The target is a Longin domain-containing protein from Plasmodium.

Target sequence: MCDAVLLCRVSDGLTLVETNSETKNMSHKFELKKLCKKLETFPKLSTIASNQFNYHFLIDNGIAYIAVFPLSYPKKLAFLFLNDICKQFNEELMIQYGTHSIDYRSIIETIEKPYSFIKFGMLSAYIY

Starting antibody Fv, with VH and VL each numbered sequentially: VH: QVQLVQSGAEVKKPGSSVKVSCKASGGFYGNDLVSWVRQAPGQGLEWMGWINPLVGITNYAQKFQGRVIITADESSNTAYMELNSLKSEDTAVYYCAKTSPGLLGYGPDDDDDDEEIWGQGTMVTVSS VL: DIVLTQTPLSLPVSLGDQASISCRSSQSLVDGDGDTYLHWYLQKPGQSPKLLIYKVSNRASGVPDRFSGSGSGTDFTLKISRVEAEDLGVYFCSQYVGNKPITFGAGTKLELK

In silico complex, binder last:
Amino acid sequence: MCDAVLLCRVSDGLTLVETNSETKNMSHKFELKKLCKKLETFPKLSTIASNQFNYHFLIDNGIAYIAVFPLSYPKKLAFLFLNDICKQFNEELMIQYGTHSIDYRSIIETIEKPYSFIKFGMLSAYIY
Amino acid sequence: QVQLVQSGAEVKKPGSSVKVSCKASGGFYGNDLVSWVRQAPGQGLEWMGWINPLVGITNYAQKFQGRVIITADESSNTAYMELNSLKSEDTAVYYCAKTSPGLLGYGPDDDDDDEEIWGQGTMVTVSS
Amino acid sequence: DIVLTQTPLSLPVSLGDQASISCRSSQSLVDGDGDTYLHWYLQKPGQSPKLLIYKVSNRASGVPDRFSGSGSGTDFTLKISRVEAEDLGVYFCSQYVGNKPITFGAGTKLELK
């Protein structure tokens, strides 16, 4: 299944949400942090394959939704999972900031502290 | 038009190392991959590994794990392959190739990306 | 590792002949998404390999329509309807099944009789 999920701001790599993983592999944590800082030129849907994991990305409205899966996990299922996370996060933004703006990117760009959406990450783990 | 230009031929002694460069004239984007493939004289092709040059994540063939180091320098648009502990059976032409992610199943569903660009090859001769 | 077996290893032809090259894999190449990442390359003498056919049957940009690819599962074929001098060289099949290393066939040398 999914080993980790990380949401970050594309402009500077600030971590918004990071879920706890069943695996304690430190190597994918370091790779995720490096990835977050390099996403500006990436296409909307991407995969980077390492020897141990696939890193799947969905980029929407200045936010990167990154999931770590075993190499054997189907790519289409991983992208469906990321679409679901993206929909859930947008719903949380609507609850938190209302519906006065469809483009929440400006709000996301004003966030100064990492991990500002810790509660979303924990709720996401419960739902799945 | 993107071109890959590799460093010149090298003659090495057993036990030494070689580092081959591969410069991309058009630069690297997003999830572009640079693969390294070698061809011993009169033999077929052998994949050694790849790197995403913007983020530095690698995938090595098991045979070369521990002996090969693939790196990239984003500022110079250059990828490198270093092979350590050289043996006579490492005598080969070493190719870099820039492979579009769609050829490996890592692109978007509607991506018709069919591009793969190969360098000219670098002969590495290992003899005592 | 997935082994790709090409036949024949050498294929002598006259210009204008039809040529057919086989690639057989040791395992099914259909991935979890139903796609098959079986590709064909041509390496002309003194040159780097060049992509001809990707994903079994799709011609790469600039490849003439006399080249066609077919097959499924474990058995794949490259056909050249009328061989031209520029088609001479060594043909390789390659595969990528996501959780396994990339491998290549041993090559088929297309050469004049």

All structures and binding outcomes described here come from computation, and none has been measured.

Trial 1 combines VH I57Y and Y106H and is predicted to diminish binding sharply. In the starting design, VH I57 rests against target E31, L35, I48, S50 and Y55, and VH Y106 against target T47 and A49. The mutant has no reliable modelled pose, so contacts cannot explain the loss. The starting design remains the baseline.

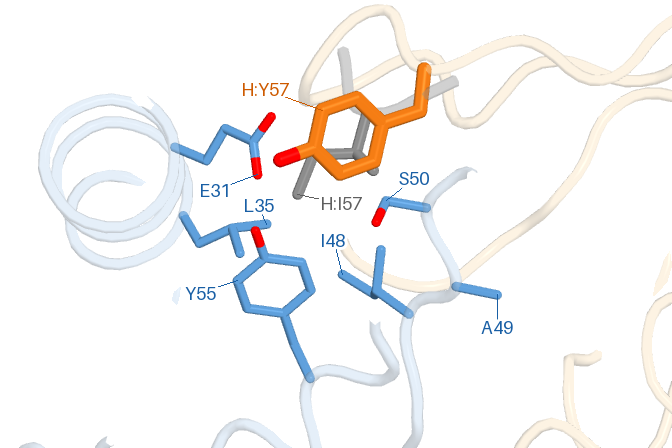
VH I57Y near target E31, L35, I48 and Y55, with the old side chain gray, the new one orange and target residues blue. These views use one predicted model apiece and draw its polar contacts as dashes; the description keeps to bonds found in a majority of the models.

Trial 2, VH G107Y, is predicted to boost binding. The glycine has no stable contact, whereas the tyrosine lies against target L45, S46 and F79 and forms a backbone-to-backbone hydrogen bond with T47. The ring probably covers a hydrophobic patch while settling CDR-H3 against the target strand. G107Y enters the baseline.

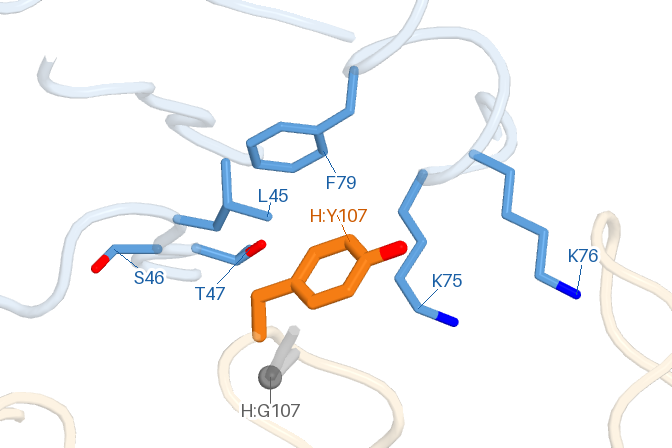
VH G107Y beside target L45, S46, T47 and F79.

In trial 3, VH Y107D and P108I leave predicted binding about unchanged. The aspartate only grazes target L45, but VH residue 108 moves from target P43 to F79, and VH Y106 takes over the backbone bond to target T47. These replacements may offset the lost ring. Neither mutation is kept.

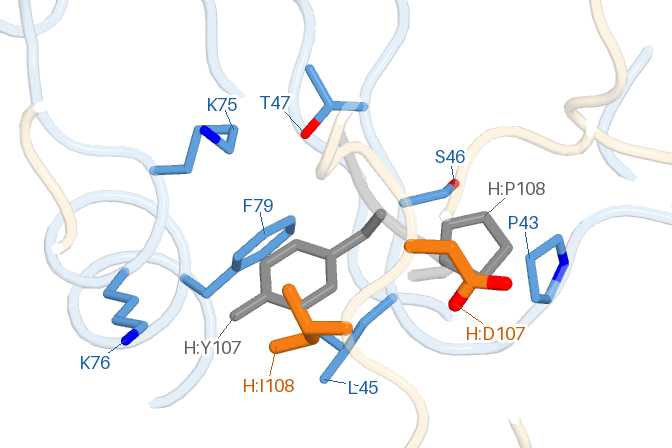
VH Y107D and P108I with target P43, L45, T47 and F79.

Trial 4 introduces VL D33S, which is predicted to diminish binding. The aspartate touches target P74, K75 and K76, hydrogen bonds to both lysine backbones and forms a salt bridge with K75. Serine retains only packing against K76, suggesting that this basic patch prefers a negative charge. The baseline keeps VL D33.

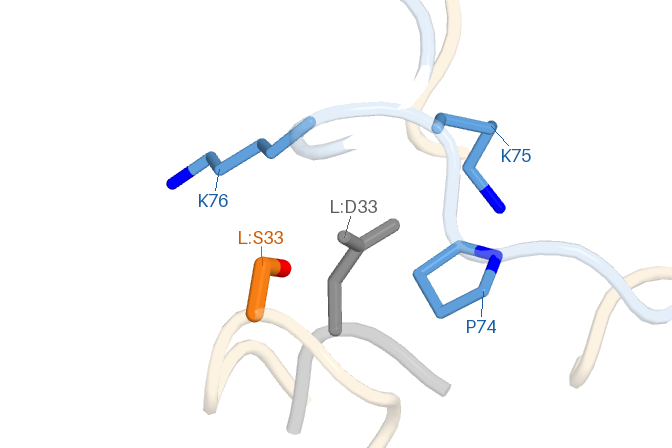
VL D33S next to target P74, K75 and K76.

VH G56P and P108G, paired in trial 5, are predicted to boost binding. VH residue 108 exchanges packing against target P43 for a main-chain hydrogen bond with L45, plausibly because glycine has the flexibility and amide hydrogen that proline lacks. VH residue 56 keeps its backbone bond to target K34, while VH V55 shifts from target K38 and F42 to K34. Neither mutation can be credited alone, and both join G107Y in the baseline.

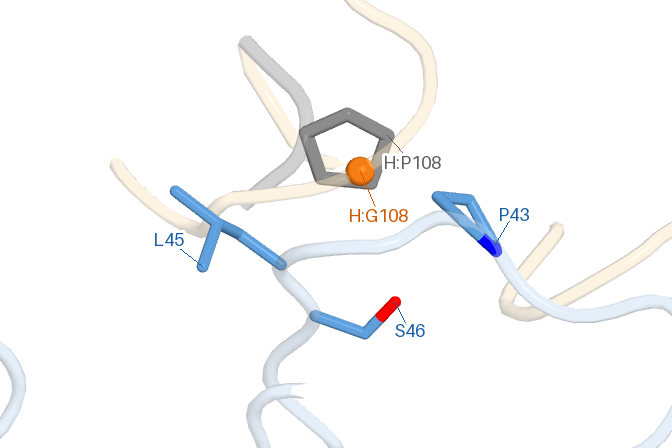
VH P108G alongside target P43, L45 and S46.

Trial 6, with VH G30F and L54I, is predicted to diminish binding greatly. Both original residues only brush the target. The phenylalanine reaches target F42, P43, S46 and I48, and the isoleucine backbone bonds to K38. However, VH N31 loses target F42 and I48, and VH W50 loses its hydrogen bond to the target A49 backbone. The new contacts may displace more useful ones, and the pair is dropped.

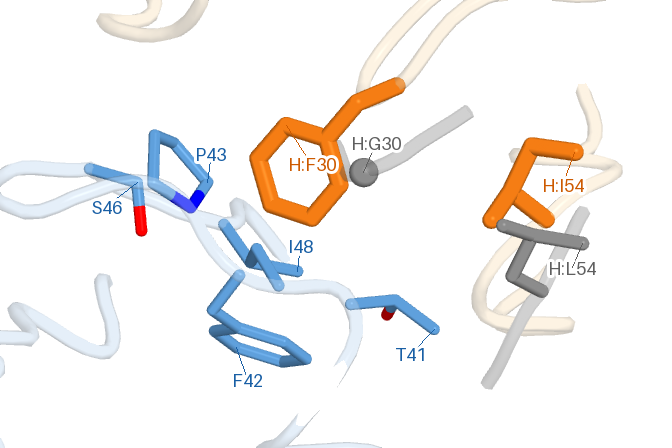
VH G30F and L54I, shown with target F42, P43, S46 and I48.

In trial 7, VH G105N is predicted to diminish binding steeply and is discarded. Like the glycine, the asparagine scarcely reaches target K75. Elsewhere, VH G108 loses its backbone bond to target L45, and VH N31 loses target T47 and I48. A side chain here may distort CDR-H3 and its neighbours.

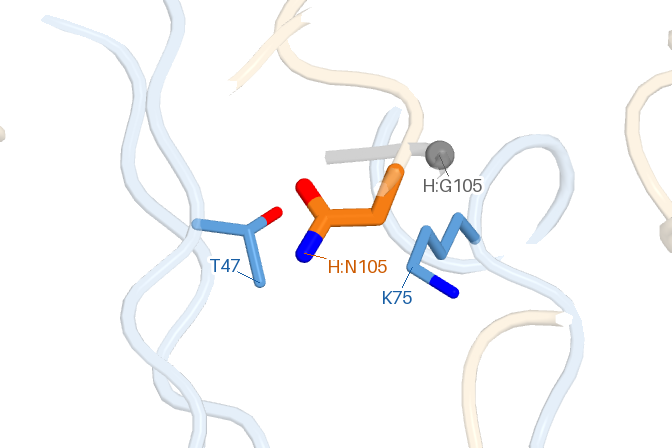
VH G105N near target T47 and K75.

Trial 8 pairs VH G30M with N31F and is predicted to diminish binding severely. In the baseline, VH N31 sits against target F42 and I48 and hydrogen bonds to the T47 backbone. A phenylalanine side chain cannot make that bond, but the mutant cannot be placed with confidence, so the cause is uncertain. The baseline stands.

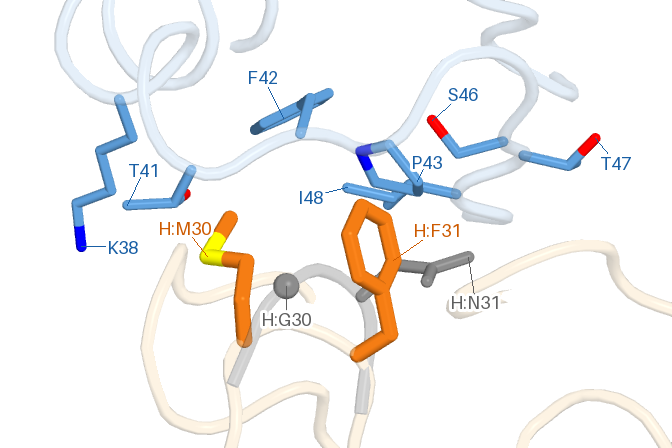
VH N31F and G30M with target T41, F42, T47 and I48.

VH G108F, in trial 9, is predicted to diminish binding substantially. The ring meets target P43 and S46, but the backbone bond to L45 disappears, and VH Y107 leaves target L45 and S46 while gaining K76. Bulk here seems to pull the loop out of alignment with the strand, and the glycine stays.

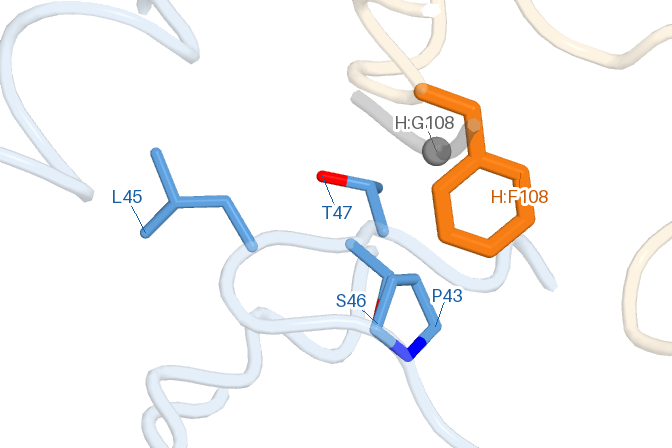
VH G108F beside target P43, L45, S46 and T47.

Trial 10 combines VH G30R and W50G, which are predicted to diminish binding sharply. The arginine bonds to the target T41 backbone and lies against F42 and P43. Removing the tryptophan eliminates its bond to target A49, and CDR-H2 also loses contacts with target K34 and E31. The indole may support that loop, although the two mutations' effects cannot be separated. Neither is retained.

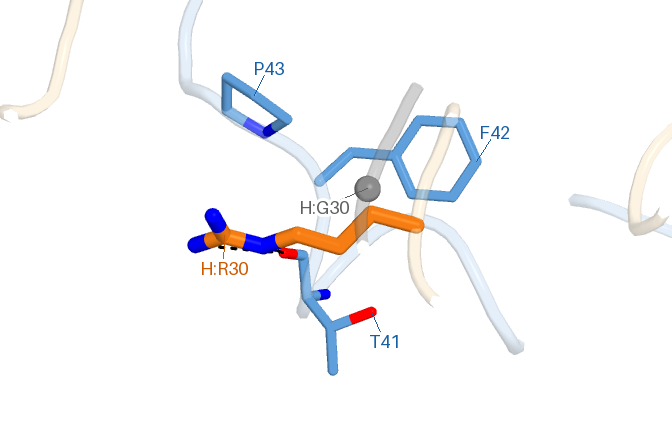
VH G30R next to target T41, F42 and P43.

In trial 11, VH T58S and G105A are predicted to diminish binding greatly, and the baseline is unchanged. VH T58 only skims target A49, S50 and N51, as VH G105 does target K75. No dependable pose emerges to explain the loss, though it fits a preference for glycine at VH 105, as in trial 7.

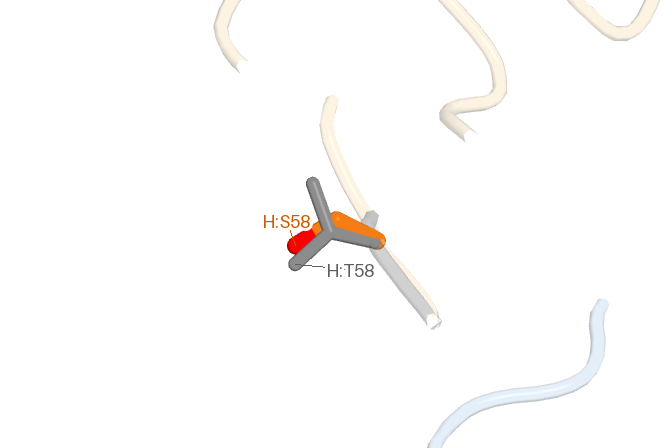
VH T58S, with no target residue near enough to be drawn.

Trial 12, VH G30I, is predicted to diminish binding and is not adopted. The isoleucine adds packing against target K38 and F42, but VH N31 loses target F42 and its bond to T47. VH W50 now touches target A49 without hydrogen bonding to it. The added hydrophobic contact apparently does not repay these losses.

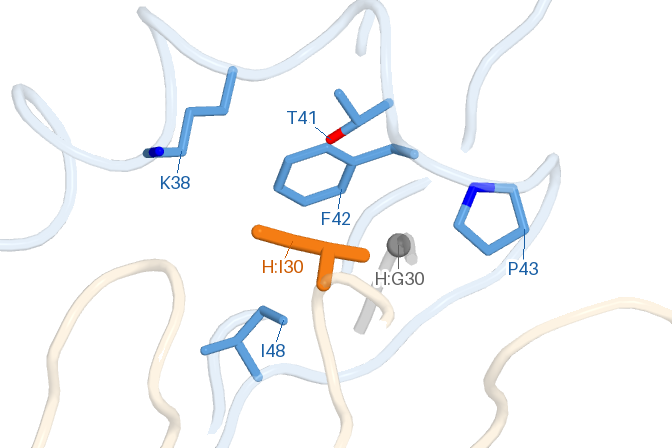
VH G30I with target K38, T41, F42 and P43.

VH G30N in trial 13 is predicted to diminish binding steeply and is also set aside. The asparagine hydrogen bonds to target T41, and VH L54 gains target L35 and K38. Yet VH N31, W50 and N52 lose their respective interactions with target F42, A49 and I48. Since polar and nonpolar replacements both fare poorly, glycine's small size or backbone freedom probably matters here.

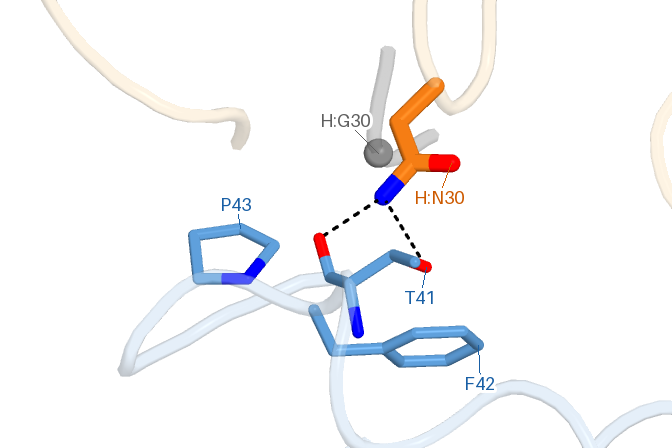
VH G30N near target T41, F42 and P43.

Trial 14 introduces VH G108E and is predicted to diminish binding. The glutamate finds no lasting partner, the backbone bond to target L45 is lost, and VH Y107 gives up target S46 and its bond to T47. As with phenylalanine, a side chain appears to disrupt pairing with the strand. The mutation is not kept.

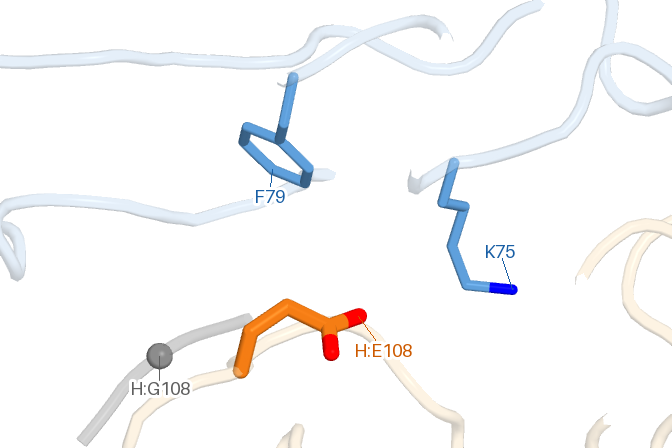
VH G108E with target K75 and F79, the old binder superimposed on the new pose.

The best design is the baseline from trial 5, carrying VH G56P, G107Y and P108G. Together these are predicted to boost binding greatly over the start, and the interface is modelled with confidence.

Final sequence: VH: QVQLVQSGAEVKKPGSSVKVSCKASGGFYGNDLVSWVRQAPGQGLEWMGWINPLVPITNYAQKFQGRVIITADESSNTAYMELNSLKSEDTAVYYCAKTSPGLLGYYGDDDDDDEEIWGQGTMVTVSS VL: DIVLTQTPLSLPVSLGDQASISCRSSQSLVDGDGDTYLHWYLQKPGQSPKLLIYKVSNRASGVPDRFSGSGSGTDFTLKISRVEAEDLGVYFCSQYVGNKPITFGAGTKLELK

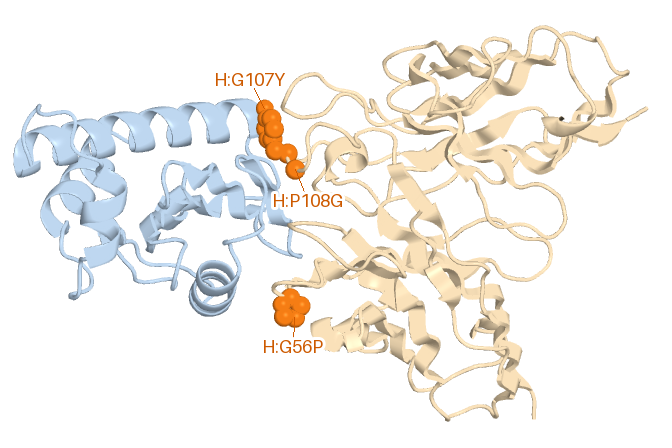
The whole final complex, with the target pale blue, the binder pale orange and side chains that differ from the start as orange spheres.

The predictions favor a binder that hydrogen bonds to the backbone of the target strand from L45 to A49, through VH N31 and W50 and the main chain of VH Y107 and G108. An aromatic ring at VH 107 suits target L45 and F79, although aspartate there with isoleucine at 108 does about as well as tyrosine with proline. Nonpolar VH V55 and I57 cover target L35 and I48, respectively, aromatic VH Y106 lies over target T47 and A49, and VH N59 and Y60 hydrogen bond to the target's S50–N51 loop. Acidic side chains complement the lysines: VL D31 and D33 meet target K75, VL D35 meets target K76, and VH E74 meets target K38.

The predictions disfavor replacing the glycines at VH 30, 105 and 108 or removing the charge at VL 33. They also support keeping VH N31, W50, I57 and Y106, though these are changed only in paired mutations. Added contacts are best avoided when they cost existing hydrogen bonds to the target strand.